Mutations in an antibody Fv against a bacterial DUF4160 domain-containing protein

The surface that the Fv covered on this bacterial DUF4160 domain-containing protein ran across several strands, over two acidic loops and onto the start of a helix. All structures and binding changes were computed, not measured in the lab.

Target: MPVLARFYGMVVKMYLQGKEHGMAHIHVIYGECAGVIDVKTGQMLEGDLPAKALTMVREWTAANRDALLEMWETQSFRQLLPLE

Starting Fv: VH: EVQLVQSGAEVKKPGESLKISCKGSGYTFTDYFIGWVRQMPGKGLEWMGIIYVGEDETRYSPSFQGQVTISADKSITTAYLQWSSLKASDTAMYYCARSYYDGDFYRDHWGQGTLVTVSS VL: DIVMTQTPLSSPVTLGQPASISCRSSQSLELFGHDQMLYWLQQRPGQPPRLLIYEASTRASGVPDRFSGSGAGTDFTLKISRVEAEDVGVYYCMQSKQRLSTFGGGTKVEIK

Predicted structure:
């Protein structure tokens, strides 16, 4: 659905189907694998990502936490800058 | 244009070593994985293992753990599949593959295959 | 390990008629209520595999619209609305929810 960013072969998406799970989360696709990351904690909720990929997405999530939480609450999407 | 070009067919005897290659071009080699797929004659596809080149991480299917070595040389953008001692049951076609998500589209690229024949 | 089971093993089809291939997984391929981590590949005789469908239902670039994927959870279907001669080959489903990915056993589509 909405793609928020792309970097280092990863794609970050957010699904705005309300707050069914009660937590803000993003989906990360990396080649043949995928993971779901808690925006607030950076913890992987489901899936399996290589260790360095997980580290990069956690860093990106931390740097963008306020924007991600805002988009989750408002249901309004925008693209964010990739991880440097 | 992304390409994966594999080394040529091999005819070997049991007990011999072998290293086959998969050279990637047209993309940033270190940003993506290369995986190896075995297809025994008349049989289906099996992932053998994957190397995440930029991650320095290799993951093997349980059936292939300890049976082969997957590696890469970043300087020549080449991945390798290696046996220390071939068996007749290693007779198969071997493909290298990569895939990635470019945001809107998921894409795959496959090598042309390397046929390995191991017989007395 | 997630086990992928395909049926039928062989699907002989008259040119211009539909074909339907089933794939079942031993575990749900749904990722956190959204993504279906299921892929379909085609392998024509003498060729490497190629991607047809990703995330259960989305056609890969350059794949004709006569190919469609559907399903969720543990049950998925690939359909070819009108089989053409170039569609002969073996079709595989593949899960990518767990590393390492696993394939189904394949379904041979052939013209009768």
């Amino acid at each position: 659905m909405p793609v928020l960013a792309r970097f280092y072969g990863m794609v970050v998406k957010m699904y705005l189907q309300g707050k069914e799970h009660g937590m803000a989360h993003i989906h990360v696709i990396y080649g043949e694998c995928a993971g779901v990351i808690d925006v607030k904690t950076g913890q992987m909720l489901e899936g399996d990502l290589p260790a360095k990929a997980l580290t990069m997405v956690r860093e990106w999530t931390a740097a963008n936490r306020d924007a991600l939480l805002e988009m989750w609450e408002t249901q309004s999407f925008r693209q964010l800058l990739p991880l440097e | 244009e992304v390409q994966l070009v594999q080394s040529g067919a091999e005819v070997k005897k049991p007990g011999e070593s072998l290293k086959i290659s998969c050279k990637g071009s047209g993309y940033t080699f270190t940003d993506y994985f290369i995986g190896w797929v075995r297809q025994m004659p008349g049989k289906g596809l099996e992932w053998m293992g994957i190397i995440y080149v930029g991650e320095d991480e290799t993951r093997y299917s349980p059936s292939f753990q300890g049976q082969v070595t997957i590696s890469a040389d970043k300087s020549i953008t080449t991945a390798y599949l290696q046996w220390s001692s071939l068996k007749a049951s290693d007779t198969a076609m071997y493909y290298c593959a990569r895939s990635y998500y470019d945001g809107d589209f998921y894409r795959d690229h496959w090598g042309q295959g390397t046929l390995v024949t191991v017989s007395s | 390990d997630i086990v992928m089971t395909q049926t039928p093993l062989s699907s002989p089809v008259t040119l211009g008629q539909p074909a339907s291939i089933s794939c079942r997984s031993s575990q749900s391929l749904e990722l956190f209520g959204h993504d279906q981590m299921l892929y379909w590949l085609q392998q024509r005789p003498g060729q490497p595999p190629r991607l047809l469908i990703y995330e259960a239902s989305t056609r890969a670039s350059g794949v004709p619209d006569r190919f469609s994927g559907s399903g969720a959870g543990t049950d998925f279907t690939l359909k070819i609305s009108r089989v053409e001669a170039e569609d002969v080959g073996v079709y595989y489903c593949m899960q990518s929810k767990q590393r390492l990915s696993t394939f189904g056993g394949g379904t041979k589509v052939e013209i009768k």

Heavy and light chain residues carry the prefixes H: and L:, and target residues carry none. Numbering is sequential along each chain. Each step was compared with its parent, the best design so far.

Step 1 changed H:phenylalanine 33 to serine, H:glycine 54 to isoleucine, H:glutamate 55 to aspartate and H:glycine 103 to alanine. The predicted interface was better than the parent's. H:Ile54 lay against Lys52 and Met56 on the helix, which glycine had hardly reached, and H:Asp55 added a hydrogen bond to the Lys52 backbone. H:Ser33 traded ring packing on Gly31 and Glu32 for a hydrogen bond to Glu32, while H:Ala103 only grazed Arg6. Covering the helix's nonpolar atoms plausibly helped, though no mutation was isolated. All four were carried forward.

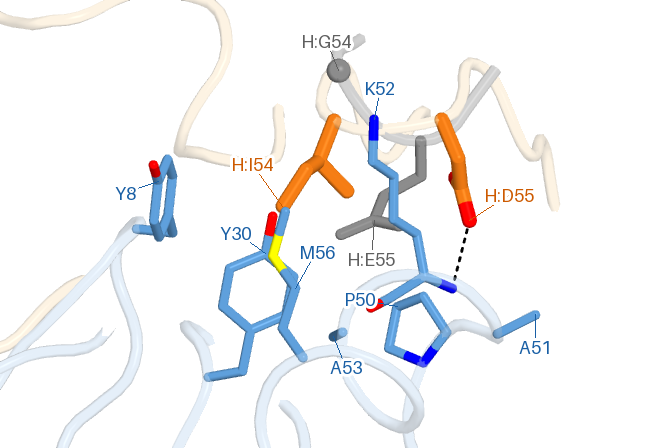
H:glutamate 55 to aspartate and H:glycine 54 to isoleucine near Lys52 and Met56, with old side chains gray, new ones orange and target residues blue. Throughout, dashed lines are the polar contacts of just the one model drawn; the text follows the consensus of the predictions, so the two can differ.

Step 2 changed H:tyrosine 52 to phenylalanine, L:aspartate 35 to proline, L:methionine 37 to leucine and L:serine 101 to tyrosine. Predicted binding went down. H:Phe52 kept its packing but lacked the hydroxyl that had bonded to Glu32, and L:Pro35 gave up hydrogen bonds to Tyr15 and His27. L:Leu37 drew back from Ala34. These losses probably outweighed the new contact between L:Tyr101 and Glu32.

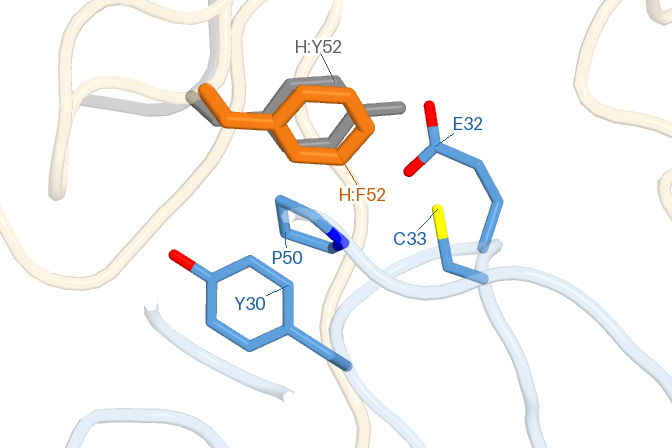
H:tyrosine 52 to phenylalanine beside Tyr30, Glu32, Cys33 and Pro50.

Step 3 changed H:tyrosine 32 and H:tyrosine 52 to phenylalanine, and H:isoleucine 54 and L:leucine 31 to tryptophan. The set was a predicted loser by a wide margin. No reliable pose emerged. The tryptophans may have been too bulky for the sites on the helix and against Val36 and Glu46.

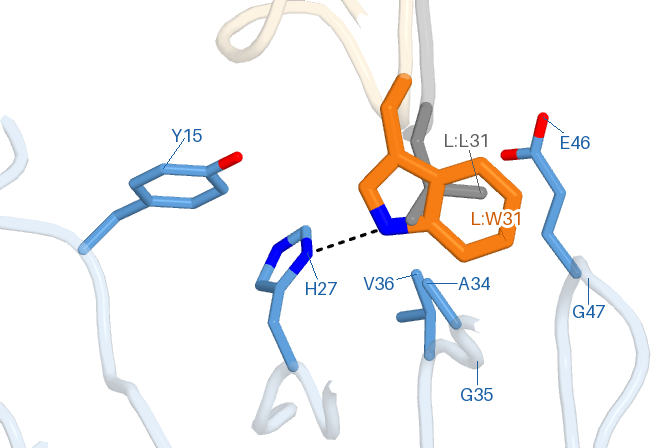
L:leucine 31 to tryptophan near Ala34, Val36 and Glu46.

Step 4 changed H:isoleucine 50 to alanine, L:leucine 31 to histidine and L:lysine 97 to histidine. Expected affinity decreased sharply. The Fv could not be placed with confidence. In the parent, H:Ile50 touched Glu32, L:Leu31 covered Val36 and L:Lys97 formed a salt bridge with Glu46, which a mostly neutral histidine would struggle to keep.

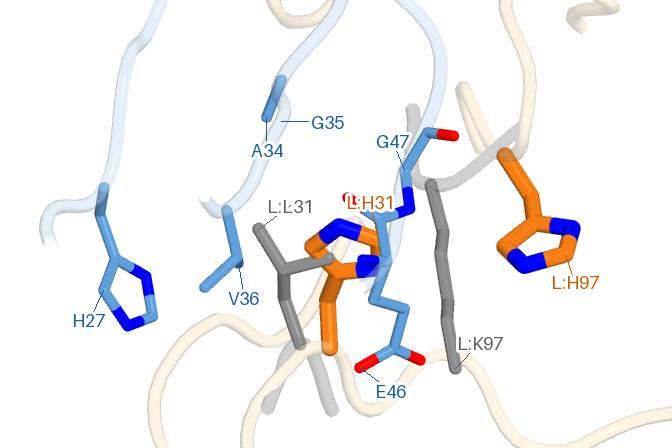
L:leucine 31 and L:lysine 97 to histidine, overlaid on the parent's pose near Val36 and Glu46.

When step 5 introduced H:alanine 103 to glycine, L:phenylalanine 32 to leucine and L:histidine 34 to glycine, the modelled complex was tighter. L:Leu32 let go of His21 and Leu45, stayed on His25 and Val36, and added a backbone hydrogen bond to His27. L:Gly34 gave up packing on Tyr15 and His27, so smaller side chains may have let the loop's backbone settle closer. Beside the restored H:Gly103, the H:Asp102 backbone bonded to Arg6. Despite lost salt bridges from H:Arg59 and L:Glu55, this design became the parent.

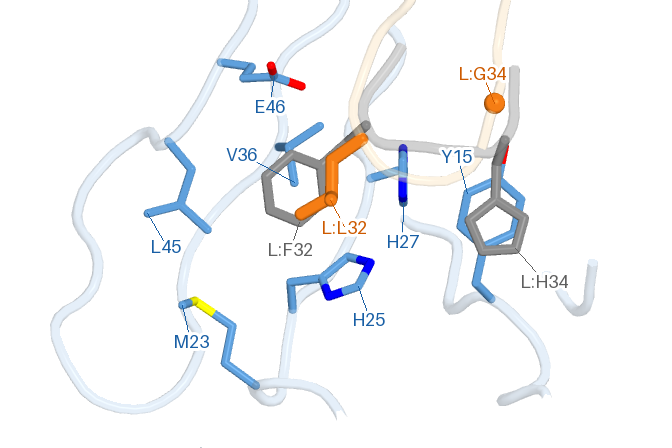
L:phenylalanine 32 to leucine and L:histidine 34 to glycine near Tyr15, His25, His27 and Val36.

Step 6 changed H:aspartate 31 to glutamate, H:tyrosine 32 to alanine, H:tyrosine 52 to phenylalanine and L:glycine 33 to aspartate. The computed interface was far worse than the parent's. H:Glu31 and L:Asp33 lost backbone hydrogen bonds to Tyr30 and Tyr15 respectively, and H:Ala32 no longer reached Gly9. Both chains thus seemed to loosen their hold.

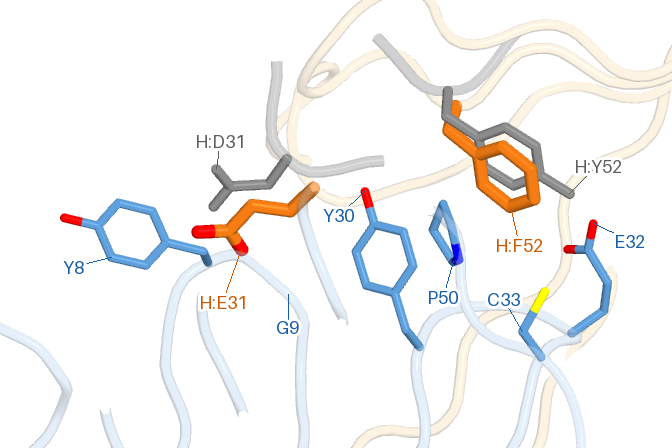
H:tyrosine 52 to phenylalanine and H:aspartate 31 to glutamate near Tyr8, Tyr30 and Pro50.

Step 7 changed H:tyrosine 52 to phenylalanine, H:serine 99 to glycine and L:aspartate 35 to proline. Predicted binding fell steeply. H:Phe52 stayed packed, but H:Gly99 only brushed Gly31 and Glu32. L:Pro35, with neither a carboxylate nor a backbone NH, lost the hydrogen bonds to Tyr15 and His27, a likely part of the cost.

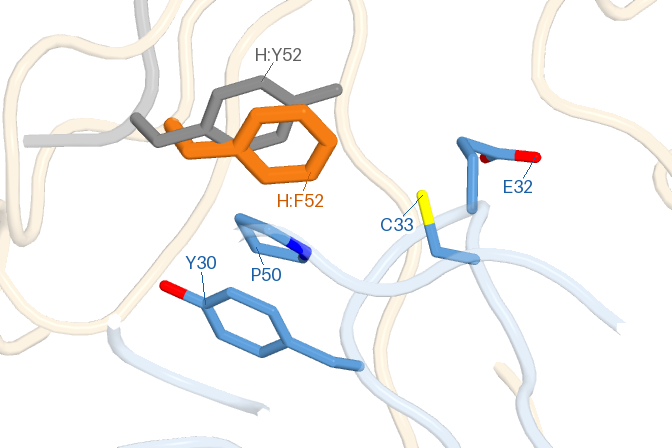
H:tyrosine 52 to phenylalanine among Tyr30, Glu32, Cys33 and Pro50.

Step 8 changed H:serine 33 to phenylalanine, H:isoleucine 54 to glycine, H:glutamate 57 to aspartate and L:leucine 32 to phenylalanine. This was a heavy loser for predicted binding. The pose shifted: H:Gly54 left the helix, H:Asp57 bonded to Tyr30 instead of the Ala51 backbone, and H:Phe33 lay on Gly9, Tyr30 and Gly31. L:Phe32 kept its backbone bonds, suggesting that the trouble lay in the heavy chain.

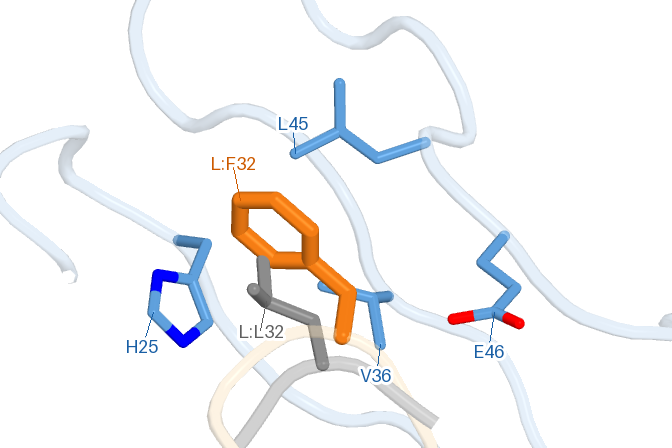
L:leucine 32 to phenylalanine beside His25, Val36, Leu45 and Glu46.

Step 9 changed H:aspartate 31 to serine, H:tyrosine 101 to valine and L:serine 101 to glycine. Computed affinity decreased greatly. H:Ser31 preserved the old contacts, and L:Ser101 had been marginal. H:Val101 still met Val11 and Ile29 but lost tyrosine's packing and hydrogen bond with Lys13, suggesting that this site needed reach and a polar tip.

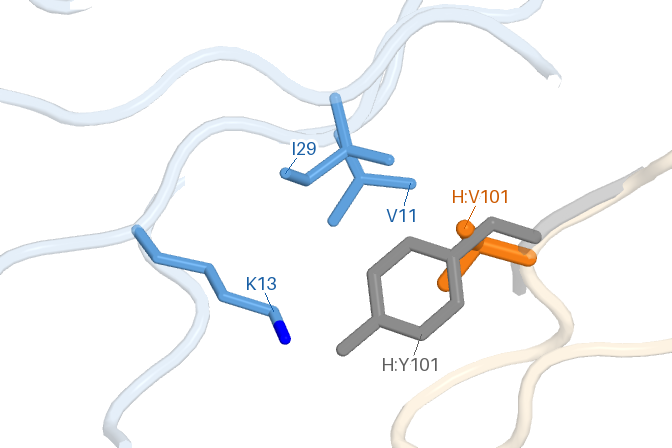
H:tyrosine 101 to valine beside Val11, Lys13 and Ile29.

When step 10 introduced H:tyrosine 52 to phenylalanine, H:valine 53 to leucine and L:threonine 58 to serine, the predicted complex was weaker. H:Phe52 kept Cys33 and Pro50 and added Tyr30, while the other two positions made no lasting contact. H:Ser99 slipped off Gly31 and Glu32, but contacts at the mutated sites did not explain the result.

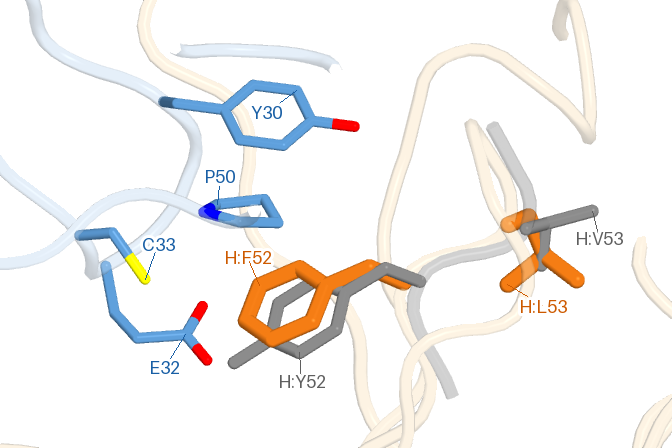
H:tyrosine 52 to phenylalanine and H:valine 53 to leucine, with Tyr30, Cys33 and Pro50.

Step 11 changed H:aspartate 31 to phenylalanine, L:leucine 31 to tyrosine, L:lysine 97 to arginine and L:arginine 99 to asparagine. The predicted interface was much poorer than the parent's, and its geometry was uncertain. L:Arg99 had lain along Cys33 and Pro50 and paired with Asp48, a role that short, neutral asparagine probably could not fill.

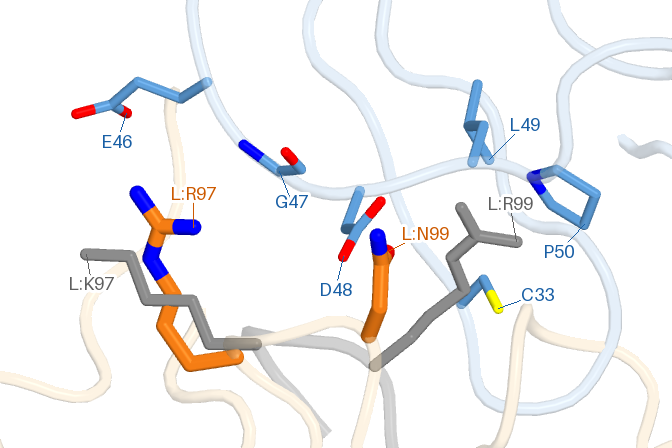
L:arginine 99 to asparagine and L:lysine 97 to arginine, overlaid on the parent's pose near Glu46, Asp48 and Pro50.

Step 12 changed H:tyrosine 32 to asparagine, H:tyrosine 101 to glutamate, L:glycine 33 to isoleucine and L:tyrosine 39 to asparagine. Modelled binding dropped a long way. H:Glu101 gained a salt bridge with Lys13 but left Val11, H:Asn32 lost Gly9, and L:Asn39 fell short of Glu32. The L:Ile33 backbone bonded to Lys19 instead of Tyr15. New charge pairing apparently could not offset the lost packing and rearranged loop.

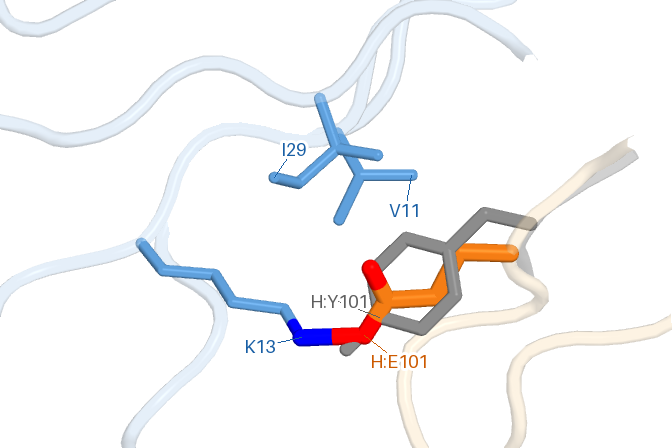
H:tyrosine 101 to glutamate beside Val11, Lys13 and Ile29.

Step 13 changed H:isoleucine 54 to glutamate, H:tyrosine 106 to lysine, L:tyrosine 39 to asparagine and L:lysine 97 to glutamate. The combination was predicted to lose badly, and it gave no dependable pose. Possible causes were a charge against Met56, another near acidic Asp48, and removal of the H:Tyr106 hydrogen bonds to the backbone of Gly31 and Glu32.

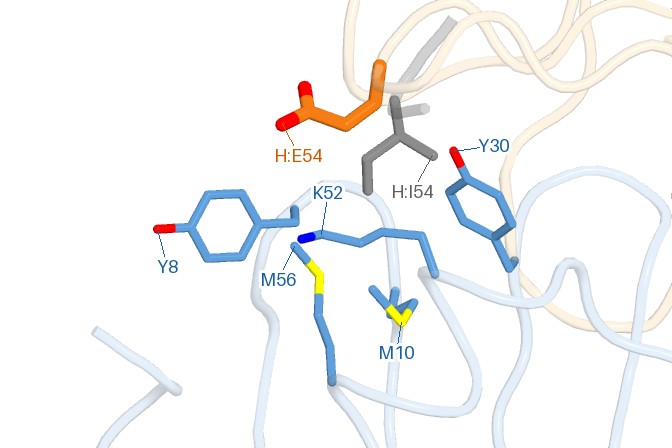
H:isoleucine 54 to glutamate, overlaid on the parent's pose near Lys52 and Met56.

Step 14 changed H:glutamate 57 to arginine, H:tyrosine 106 to phenylalanine, L:glycine 33 to proline and L:glycine 34 to tyrosine. Predicted affinity decreased steeply, leaving the binding mode unresolved. The heavy chain mutations removed groups that had bonded to the backbone of Ala51, Gly31 and Glu32. Replacing both glycines may also have strained the loop beside Tyr15.

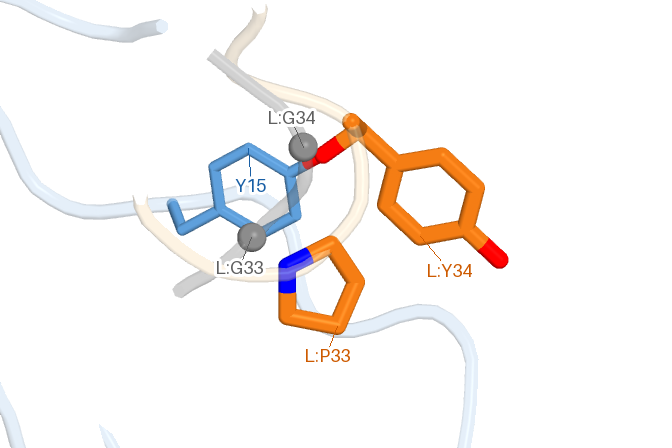
L:glycine 33 to proline and L:glycine 34 to tyrosine beside Tyr15.

When step 15 introduced H:serine 33 to histidine, H:tyrosine 101 to valine, H:glycine 103 to tyrosine and L:serine 96 to asparagine, the computed complex was far weaker. No trustworthy placement was found. Besides removing the tyrosine that held Lys13, the mutations enlarged three small residues, perhaps crowding Glu32 and Val11.

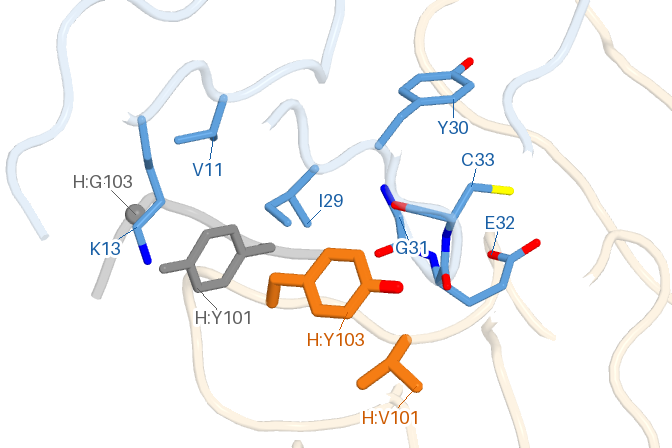
H:glycine 103 to tyrosine and H:tyrosine 101 to valine, overlaid on the parent's pose near Val11, Lys13 and Ile29.

Step 16 changed H:aspartate 31 to proline, L:glycine 33 to alanine and L:aspartate 35 to tyrosine. The modelled interface was worse than the parent's. H:Pro31 and L:Ala33 kept their backbone bonds. L:Tyr35 rested on Met1, His27 and Ile29 but lost the hydrogen bonds to Tyr15 and His27, probably a poor exchange at this polar site.

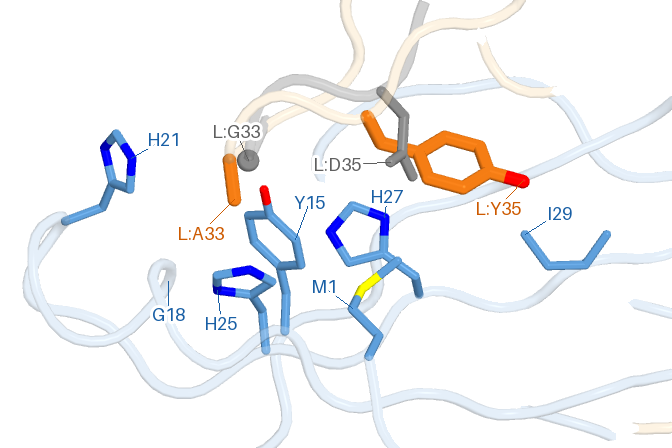
L:aspartate 35 to tyrosine and L:glycine 33 to alanine near Met1, Tyr15, His27 and Ile29.

Step 17 changed H:aspartate 55 to proline, L:leucine 32 to methionine, L:glycine 33 to arginine and L:arginine 99 to histidine. Expected binding went down sharply. In that order, the positions lost hydrogen bonds to Lys52, His27 and Tyr15 and the salt bridge with Asp48. H:Pro55 lay on the helix while H:Ile54 came off it, so the damage was probably shared.

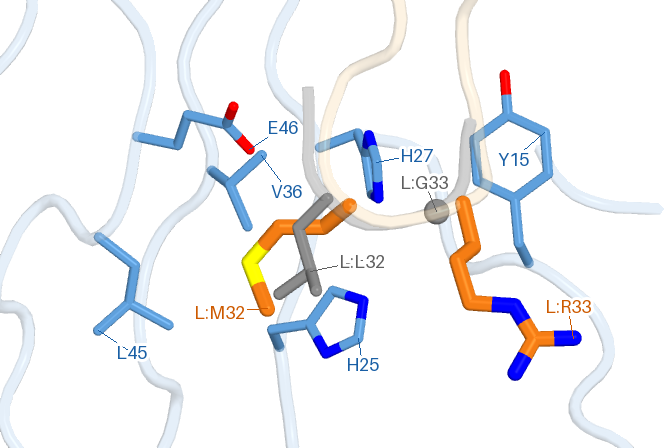
L:leucine 32 to methionine and L:glycine 33 to arginine near Tyr15, His27, Val36 and Glu46.

Step 18 changed H:tyrosine 32 to phenylalanine, H:tyrosine 52 to glutamate, L:serine 96 to phenylalanine and L:lysine 97 to threonine. The set was a heavy loser in the prediction. H:Phe32 kept Gly9, and L:Thr97 made no stable contact. H:Glu52 bonded to Tyr30 but left Cys33, where L:Phe96 now packed, and L:Arg99 lost its backbone bond to Asp48. Placing a carboxylate near Glu32 may also have been costly.

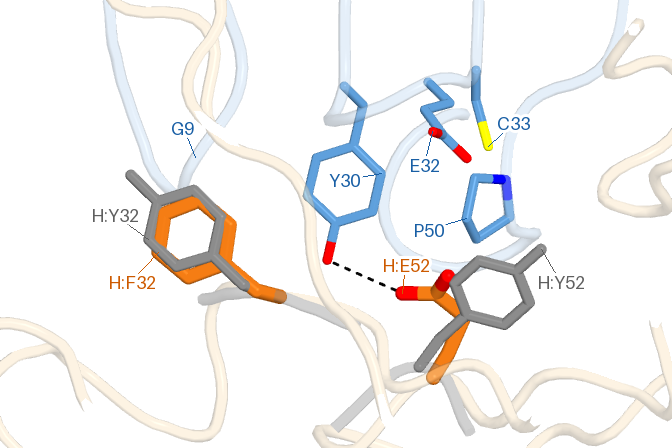
H:tyrosine 52 to glutamate and H:tyrosine 32 to phenylalanine near Gly9, Tyr30, Glu32 and Pro50.

The best design came from step 5 and carried H:Ser33, H:Ile54, H:Asp55, L:Leu32 and L:Gly34. It was predicted to bind far better than the start, with moderate confidence in its interface.

Final Fv: VH: EVQLVQSGAEVKKPGESLKISCKGSGYTFTDYSIGWVRQMPGKGLEWMGIIYVIDDETRYSPSFQGQVTISADKSITTAYLQWSSLKASDTAMYYCARSYYDGDFYRDHWGQGTLVTVSS VL: DIVMTQTPLSSPVTLGQPASISCRSSQSLELLGGDQMLYWLQQRPGQPPRLLIYEASTRASGVPDRFSGSGAGTDFTLKISRVEAEDVGVYYCMQSKQRLSTFGGGTKVEIK

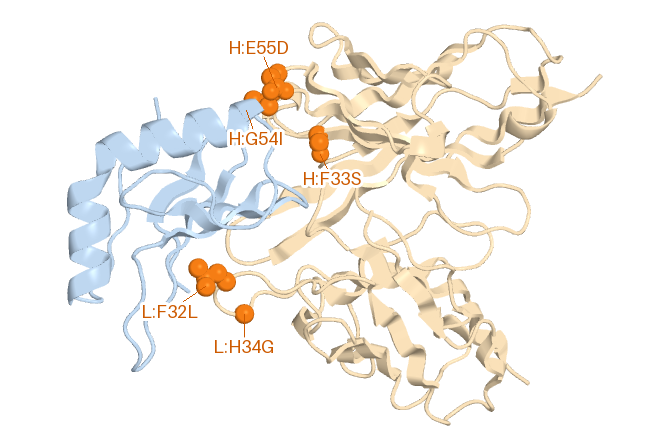
The final complex, with the target pale blue, the binder pale orange and side chains that differ from the start as orange spheres.

Because mutations came in groups, preferences at single positions remained inferences. On the heavy chain, the predictions favored an aliphatic H:Ile54 against Lys52 and Met56, with acidic H:Asp55 and H:Glu57 bonding to the helix backbone. They also favored tyrosines: H:Tyr32 on Gly9, H:Tyr52 on Cys33 and Pro50, H:Tyr101 across Val11, Lys13 and Ile29, and H:Tyr106 at Gly31 and Glu32.

On the light chain, they favored medium nonpolar L:Leu31 and L:Leu32 over Val36, flexible L:Gly33 and L:Gly34, L:Asp35 bonding to Tyr15 and His27, and positive L:Arg99 at Asp48. They disfavored sets that added bulk to the light chain's first loop, replaced those tyrosines or broke backbone hydrogen bonds, even when new salt bridges appeared.